Side-chain replacements in a nanobody designed against arginine-tRNA ligase

The target was arginine-tRNA ligase from Chloroflexota.

Target sequence: MTTPDSLAEIVADVARKHLRDDLPTATVQARPKTDLYGAPAFHLWILYDGNVEKPTARLMTSLHRRMWPDLVEHGIGDELISHSFIDKTEDGPWSNLASGSHRPPDVL

Starting nanobody (numbered sequentially, not by an antibody scheme): EVQLVESGGGLVQAGGSLRLSCVASGISVRFSFLAWYRQPPGNERDWVATIIGDTTKYADSVKGRFTVSRDNAKNTLYLQMNSLEPEDTATYYCWDQFDNIWGQGTLVTVSS

In silico complex, binder last:
Amino acid sequence: MTTPDSLAEIVADVARKHLRDDLPTATVQARPKTDLYGAPAFHLWILYDGNVEKPTARLMTSLHRRMWPDLVEHGIGDELISHSFIDKTEDGPWSNLASGSHRPPDVL
Amino acid sequence: EVQLVESGGGLVQAGGSLRLSCVASGISVRFSFLAWYRQPPGNERDWVATIIGDTTKYADSVKGRFTVSRDNAKNTLYLQMNSLEPEDTATYYCWDQFDNIWGQGTLVTVSS
Repeated sequence: MTTPDSLAEIVADVARKHLRDDLPTATVQARPKTDLYGAPAFHLWILYDGNVEKPTARLMTSLHRRMWPDLVEHGIGDELISHSFIDKTEDGPWSNLASGSHRPPDVL
Repeated sequence: EVQLVESGGGLVQAGGSLRLSCVASGISVRFSFLAWYRQPPGNERDWVATIIGDTTKYADSVKGRFTVSRDNAKNTLYLQMNSLEPEDTATYYCWDQFDNIWGQGTLVTVSS
């Protein structure tokens, strides 16, 4: 049975394959999502050690193109893939929203 | 719709322990970028811990005392808090980074 969760794991595996030469120590987490039209989509978080390696702009703008033949083979070549590159060595929570001055939405 | 519901807060003596829960719906905690924050009374919200996939990170003030974990079958994120100090008194929130959704919070009071 092919579920969104099982497809997300495939997307992450395909991403790892195509990151191997550029970011060999990076870890990848994928999650399923729904795009603006209600269609299946995925998001990738790519965590790298900025003391050891850094993604180039070319990698960041080409990753989906590199992955696309493998995604097509798994029947997910039409799905939107978005991604975030996260430097694990950055201070704080790995998110701009968490800079400490922002109140949670549930606290009025 | 994504919802996060924290529980497990309460009054505890300094040196004690508590485990907080964050039950998620509309997302899978296994595949999510989640964090714990806390807001001490009268103060700004402070980052506590982050978990994404199998990777975790902690604020220096809690490192070695607090542990993030999850139970994927219950779709629940946990914060185990040990060796609690009065300075840990705060309302604790879980946060879904991707959807920018916060829970309602759970109050932890650590008395001397």

All structures and effects on binding were computed, not measured, and may be mistaken.

(1) The nanobody variant p.Phe31Thr/p.Lys57Leu came out ahead of the starting design in the prediction. In CDR1, Phe31 had lain against target Asp5, Glu9, Arg31 and Pro32; the smaller threonine kept Asp5 and Arg31, and hydrogen-bonded to the aspartate. In CDR2, Leu57 stayed against target Trp94 but lacked the lysine's hydrogen bonds to the target backbone at Glu90 and Gly92. The binder shifted, its Ser28 and Thr55 gaining hydrogen bonds to target Asp5 and Thr27, respectively. Neither replacement could be credited alone, and both were carried forward as the reference for further changes.

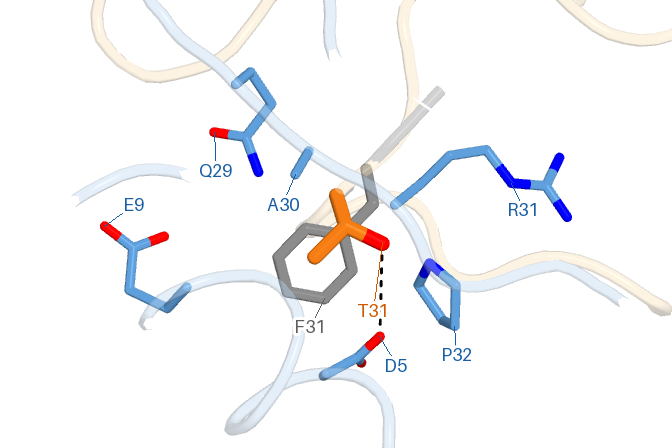
The p.Phe31Thr replacement, with the old side chain in gray, the new one in orange and target residues, including Asp5, Glu9 and Arg31, in blue. These views use one predicted model apiece and draw its polar contacts as dashes; the text goes by what most predictions agree on, which may be fewer bonds.

(2) With p.Ile52Met/p.Phe98Ile, predicted binding was greatly reduced. Binder Ile52 had rested on target Gln29, Trp45 and Leu47, and Phe98 in CDR3 on target Arg31, Lys33, His43 and Trp45. The variant could not be placed reliably on the target. Both new residues were hydrophobic, suggesting that shape also mattered at one or both sites.

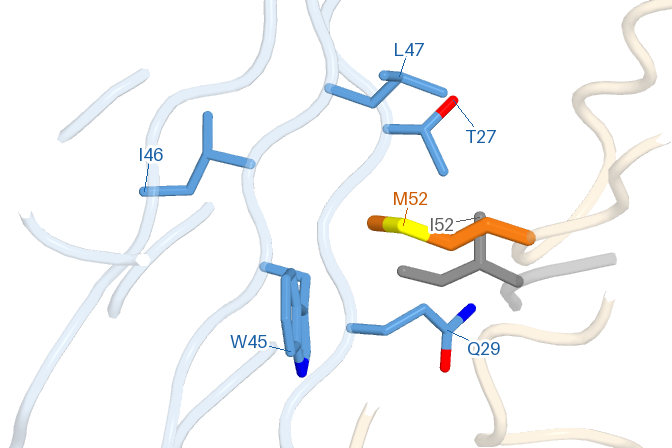
The site of p.Ile52Met, with target Gln29, Trp45 and Leu47.

(3) Variant p.Thr31Leu/p.Phe98Leu was predicted to bind more tightly and became the reference. Leu31 still touched target Asp5 and Arg31, although the hydrogen bonds to Asp5 from binder positions 28 and 31 disappeared. Leu98 kept all the phenylalanine's partners. The gains centred on target Arg31, which acquired a contact with binder Ile27, a hydrogen bond with Ser32 and a salt bridge with Asp96. The leucines may have let CDR1 and CDR3 settle around this arginine.

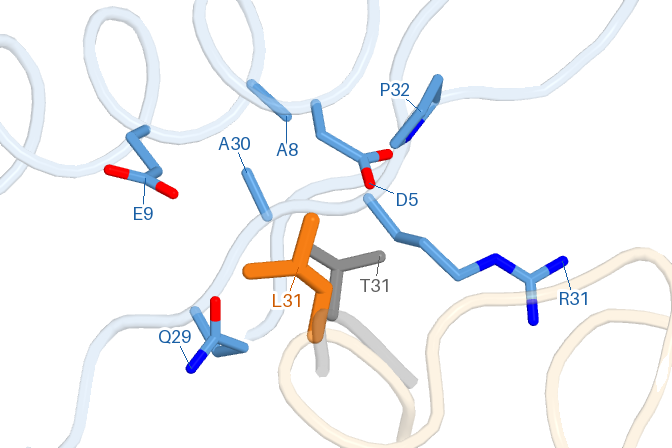
The p.Thr31Leu replacement beside target Asp5, Glu9 and Arg31.

(4) The prediction put p.Leu31Asp/p.Gln97Leu far behind the reference. Asp31 gave up the leucine's packing and made only a backbone hydrogen bond with target Gln29. Leu97 traded a hydrogen bond to target Trp45 for nonpolar contact with that ring and target Trp94. The binder moved, losing its Arg30 salt bridge to target Glu9 and the hold of Ile27 and Ser32 on target Arg31. Repulsion between the new carboxylate and target Asp5 and Glu9 was one plausible cause.

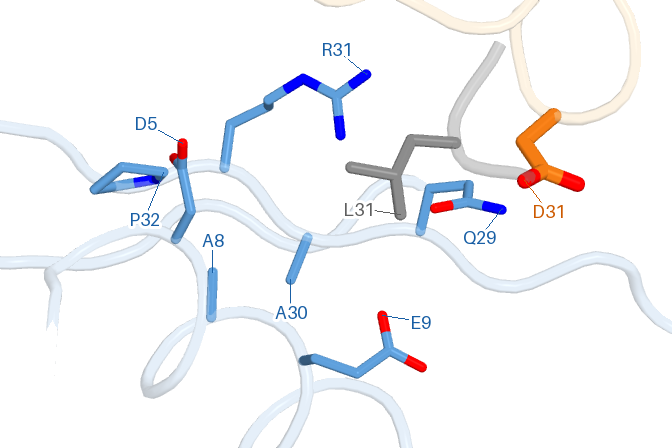
The p.Leu31Asp replacement, with target Asp5, Glu9, Gln29 and Arg31.

(5) For p.Phe33Leu/p.Leu98Phe, much weaker binding was predicted. The ring of binder Phe33 had spanned target Trp45, Ile86 and Trp94, whereas leucine reached only Trp45. The restored Phe98 did not touch target Arg31, which also lost binder Ile27, Ser32 and Asp96. This reversal of the gains in variant 3 suggested that a ring at position 98 hindered their arrangement around the arginine.

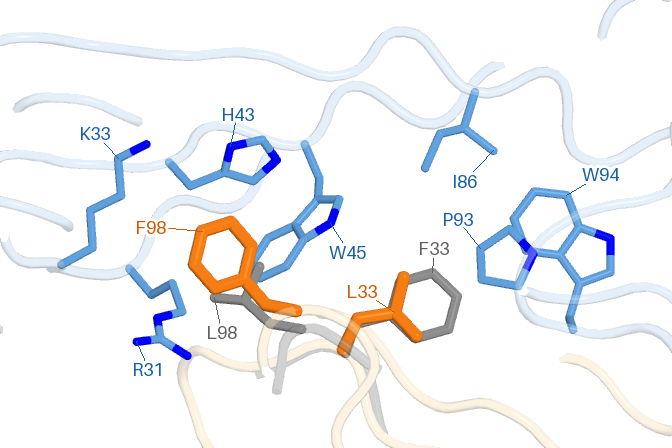
Replacements p.Phe33Leu/p.Leu98Phe among target Arg31, His43, Trp45 and Trp94.

(6) Predicted binding was reduced by p.Leu31Tyr/p.Asp99Gln. Tyr31 kept the leucine's partners and added a hydrogen bond to target Glu9. Neutral Gln99, however, only grazed target Arg31, with which the aspartate had formed a salt bridge, and binder Thr50 left target Trp94. The lost charge pair may have outweighed the tyrosine's contribution.

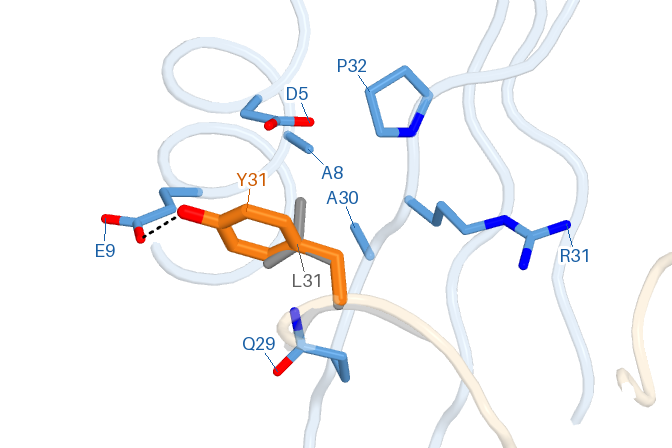
The p.Leu31Tyr replacement near target Asp5, Glu9 and Arg31.

(7) Variant p.Gln97Pro/p.Leu98Glu came out far behind in the prediction. Proline lost the glutamine's hydrogen bond to target Trp45, while Glu98 made its own to that residue and a salt bridge to target Lys33. Binder Leu31 slipped off target Arg31. The new polar bonds perhaps failed to repay the cost of constraining CDR3 with proline or stripping water from a carboxylate.

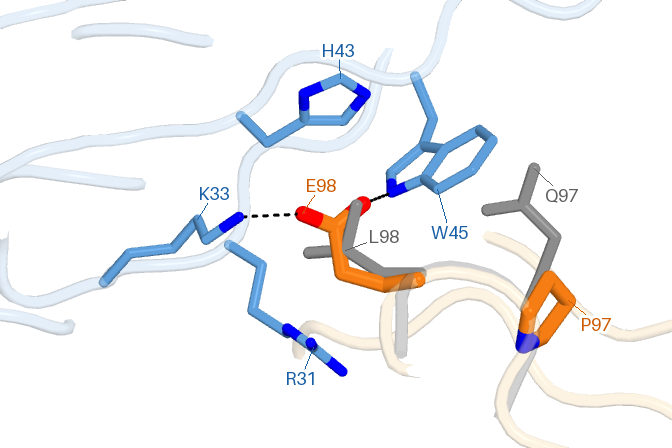
Replacements p.Gln97Pro/p.Leu98Glu, with the old binder overlaid on the new pose, beside target Arg31, Lys33, His43 and Trp45.

(8) With p.Thr50Met/p.Asp96Tyr, the nanobody was predicted to bind far more weakly. Thr50 had touched target Trp94, and Asp96 had paired with target Arg31. No dependable complex emerged, so the new contacts were unknown. Both replacements added bulk and one removed a charge, making crowding or the missing salt bridge reasonable suspects.

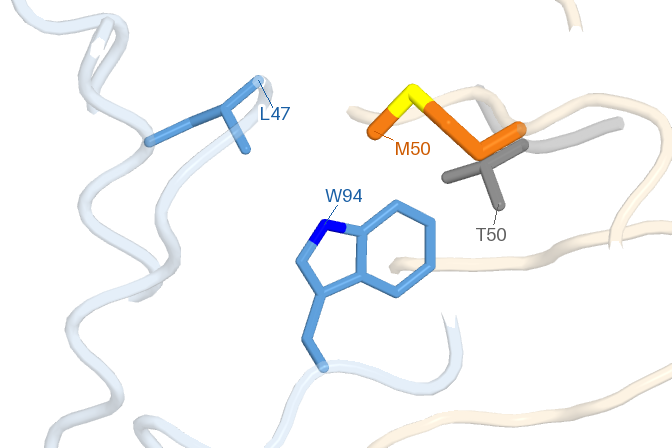
The site of p.Thr50Met, with target Leu47 and Trp94.

(9) The pair p.Phe33Asp/p.Leu98Met sharply reduced predicted binding and left the binder's placement uncertain. Methionine preserved the nonpolar character of position 98, but aspartate put a charge where a ring had covered target Trp45, Ile86 and Trp94. That seemed the harsher change, although the two were not tested separately.

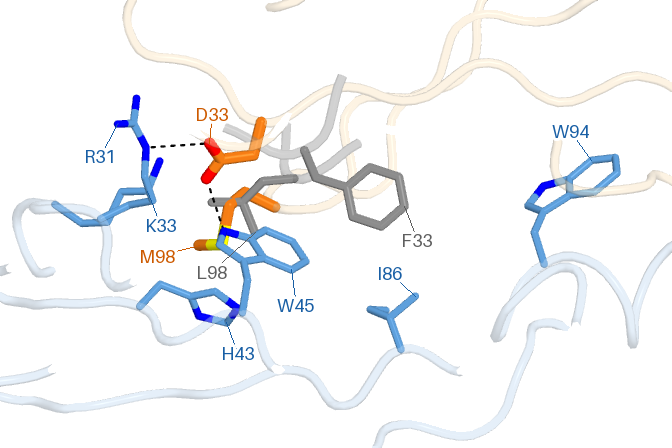
The sites of p.Phe33Asp/p.Leu98Met, with target His43, Trp45, Ile86 and Trp94.

(10) Variant p.Arg30Ser/p.Leu31Thr fell behind the reference in the prediction. Serine lost the salt bridge to target Glu9 and merely brushed target Gln29, while Thr31 touched target Arg31 but no longer Asp5. Binder Ser28 gained a hydrogen bond to that aspartate, but Ile27 and Ser32 both let go of target Arg31, suggesting a looser CDR1.

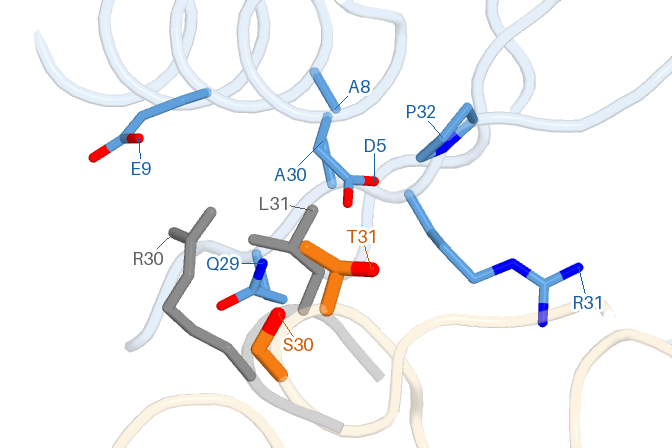
Replacements p.Arg30Ser/p.Leu31Thr near target Asp5, Glu9, Gln29 and Arg31.

(11) Weaker binding was predicted for p.Trp95Thr/p.Leu98Thr. Binder Trp95 had leaned on target Trp94, and the short threonine found no lasting partner. Thr98 hydrogen-bonded to target Trp45, but binder Gln97 stopped doing so. Although Asp99 gained a salt bridge to target Lys33, Leu31 lost contact with target Arg31. The polar gains apparently did not make up for the lost nonpolar surface.

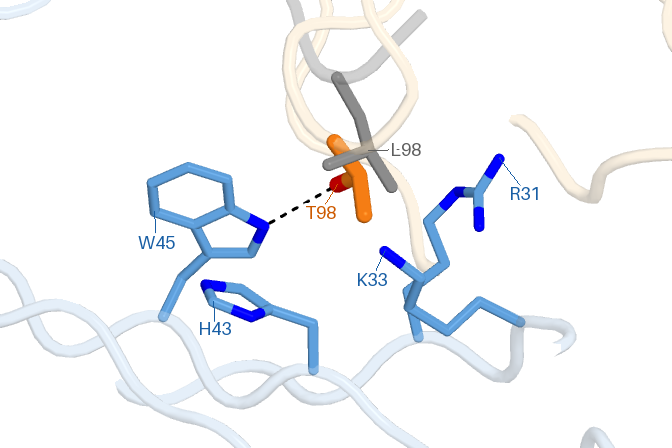
The p.Leu98Thr replacement among target Arg31, Lys33, His43 and Trp45.

(12) Predicted binding dropped steeply with p.Ser32Trp/p.Asp99Trp. Both original residues had held target Arg31, the serine by a hydrogen bond and the aspartate by a salt bridge. The modelling gave no trustworthy arrangement for the variant. Two large indoles probably could not fit where these small polar groups had been.

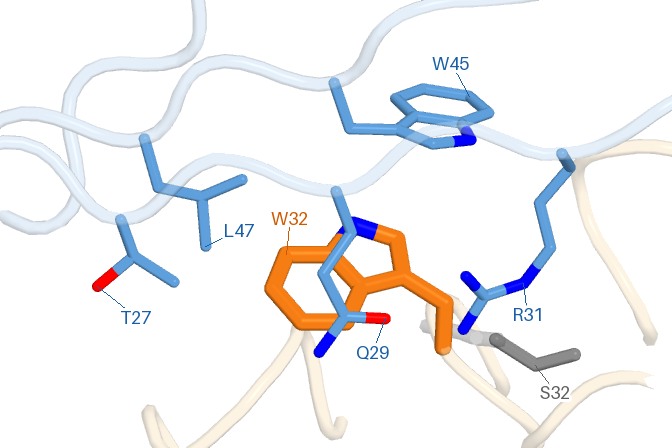
The site of p.Ser32Trp, with target Gln29, Arg31 and Trp45.

(13) Variant p.Arg30Ser/p.Leu31Asn left predicted binding essentially unchanged, and the reference was retained. The salt bridge to target Glu9 was again lost, but Asn31 hydrogen-bonded to target Asp5 and lay against target Gln29 and Arg31. Binder Ile27 and Ser32 kept their contacts. Since only position 31 differed from variant 10, asparagine appeared to suit this site better than threonine, at least alongside Ser30.

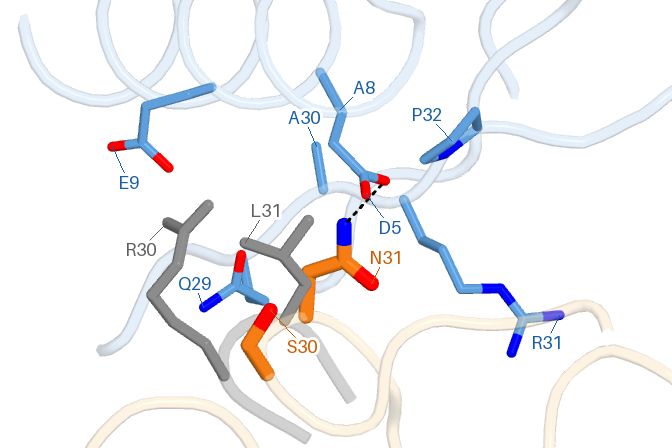
Replacements p.Arg30Ser/p.Leu31Asn beside target Asp5, Glu9, Gln29 and Arg31.

(14) The prediction placed p.Phe33Thr/p.Gly53Glu far behind, with no credible binding geometry. Threonine offered much less surface than Phe33 to the target's tryptophans, and glutamate added bulk and charge where Gly53 had scarcely met target Gln29. Either could have disrupted the fit.

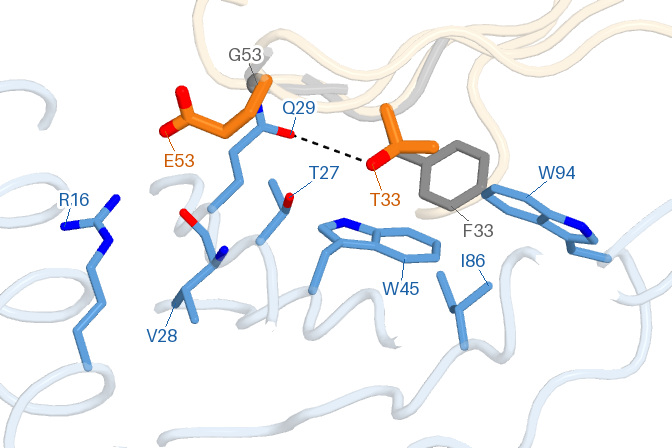
The sites of p.Phe33Thr/p.Gly53Glu, with target Gln29, Trp45, Ile86 and Trp94.

(15) Variant p.Thr55Asp/p.Leu57Glu was predicted to bind more weakly. Asp55 preserved the threonine's hydrogen bond to target Thr27, and added contact with target Trp94 and a salt bridge to target Lys88. Glu57 remained on Trp94 but lost the leucine's contact with Lys88. Its negative charge may have been unwelcome near the target loop carrying Glu90 and Asp91.

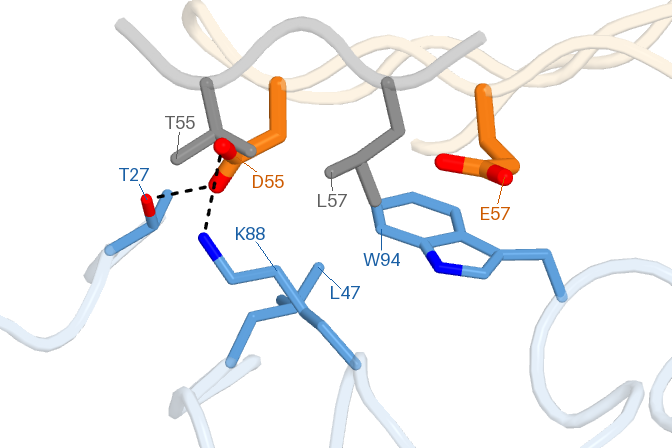
Replacements p.Thr55Asp/p.Leu57Glu, with target Thr27, Lys88 and Trp94.

(16) With p.Ser28Thr/p.Phe33Leu, the prediction was about level with the reference, and neither replacement was kept. Thr28 hydrogen-bonded to target Asp5, which the serine had hardly reached. Leu33 lost target Ile86 but held target Trp45 and Trp94. Leucine thus seemed tolerable here, pointing toward Phe98 or the combination as the trouble in variant 5, though Thr28 might have masked a cost.

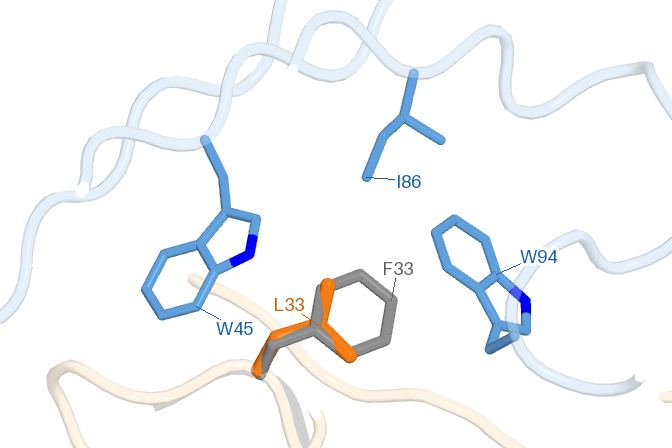
The p.Phe33Leu replacement beside target Trp45, Ile86 and Trp94.

(17) Predicted binding was improved by p.Thr55Asp/p.Leu57Lys, which became the reference. Asp55 again bonded to target Thr27 and paired with target Lys88. The binder shifted, and the restored Lys57 recovered its hydrogen bonds to the target backbone at Glu90 and Gly92 while lying against target Trp94. Only position 57 distinguished this variant from variant 15, so lysine was favored over glutamate, probably because its amino group could donate hydrogen bonds to backbone carbonyls. The separate contribution of Asp55 remained unknown.

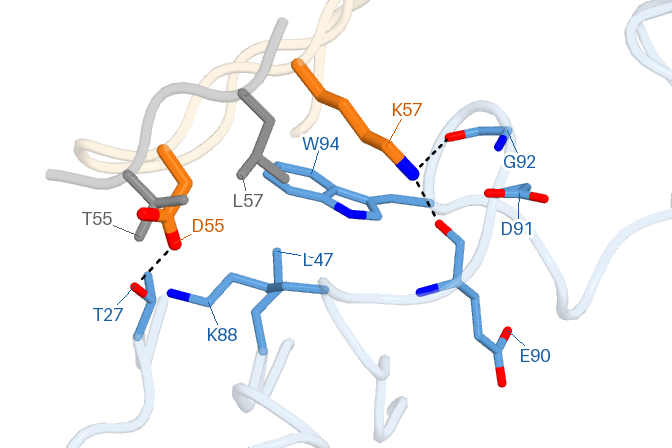
Replacements p.Thr55Asp/p.Leu57Lys, with target Thr27, Lys88, Glu90, Gly92 and Trp94.

(18) Variant p.Leu31Lys/p.Asn100Tyr came out behind the new reference in the prediction. Lys31 retained the leucine's contacts and added a salt bridge to target Glu9, yet binder Ile27 and Ser32 disengaged from target Arg31. Asn100 had only skimmed target Pro105, and tyrosine made no consistent contact. The disturbance around the arginine may have cost more than the new charge pair supplied.

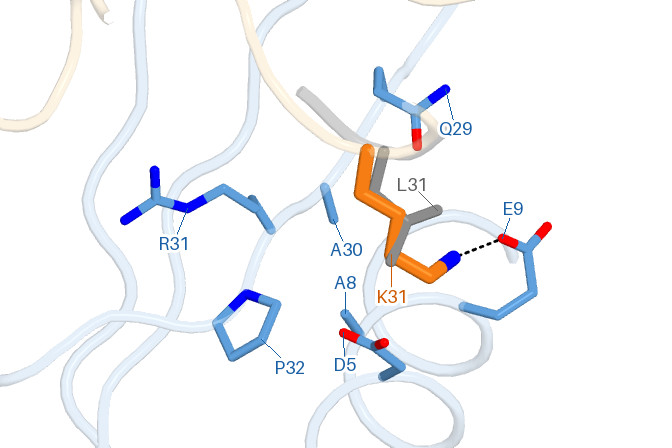
The p.Leu31Lys replacement near target Asp5, Glu9 and Arg31.

(19) For p.Arg30Val/p.Asp96Trp, predicted binding was greatly reduced. Valine could not pair with target Glu9. Trp96 lay against target Arg31 in place of a salt bridge, and binder Ser32 and Asp99 lost their bonds to that arginine too. Because variant 13 had tolerated the loss of Arg30, the tryptophan was the likelier cause.

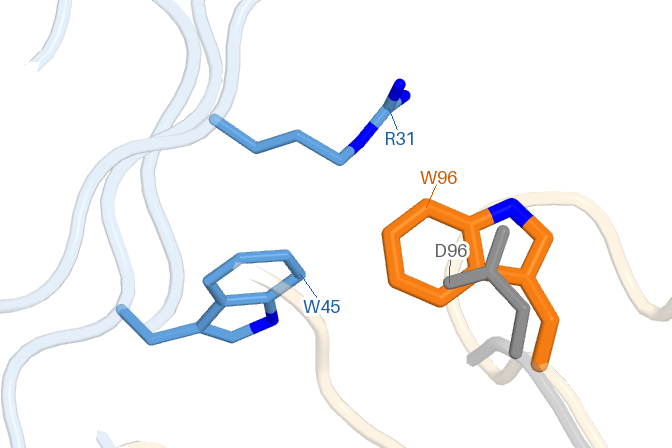
The p.Asp96Trp replacement beside target Arg31 and Trp45.

The best design overall was variant 17, which came out far ahead of the starting nanobody in the prediction and had a confidently modelled interface. With position 57 back to lysine, its net change was p.Phe31Leu/p.Thr55Asp/p.Phe98Leu.

Final sequence: EVQLVESGGGLVQAGGSLRLSCVASGISVRLSFLAWYRQPPGNERDWVATIIGDDTKYADSVKGRFTVSRDNAKNTLYLQMNSLEPEDTATYYCWDQLDNIWGQGTLVTVSS

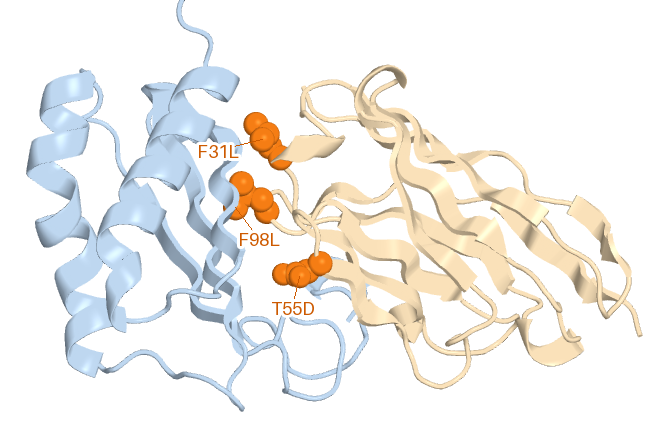
The whole final complex, with the target in pale blue, the binder in pale orange and side chains that differ from the start as orange spheres.

Taken together, the predictions favored a binder that surrounded target Arg31, using carboxylates at binder positions 96 and 99, a small hydroxyl at 32 and aliphatic side chains at 27, 31 and 98. Leucine was retained at both 31 and 98, although Asn31 paired with Ser30 did about as well as Leu31 with Arg30. Over target Trp45 and Trp94, they favored hydrophobic binder residues, namely Ile52 and Phe33 (or leucine there, alongside Thr28), with Gln97 supplying a hydrogen bond. In CDR2, the preferred combination was Asp55 facing target Lys88 and Lys57 reaching the target backbone at Glu90 and Gly92.

The predictions disfavored variants with large aromatics at binder positions 32, 96 or 99, small polar residues at 33, polar residues at 98, or negative charge at 31 or 57. Because replacements came in pairs, most of these preferences remained inferences. An added hydrogen bond or salt bridge did not improve predicted binding in any variant that also lost contacts with target Arg31.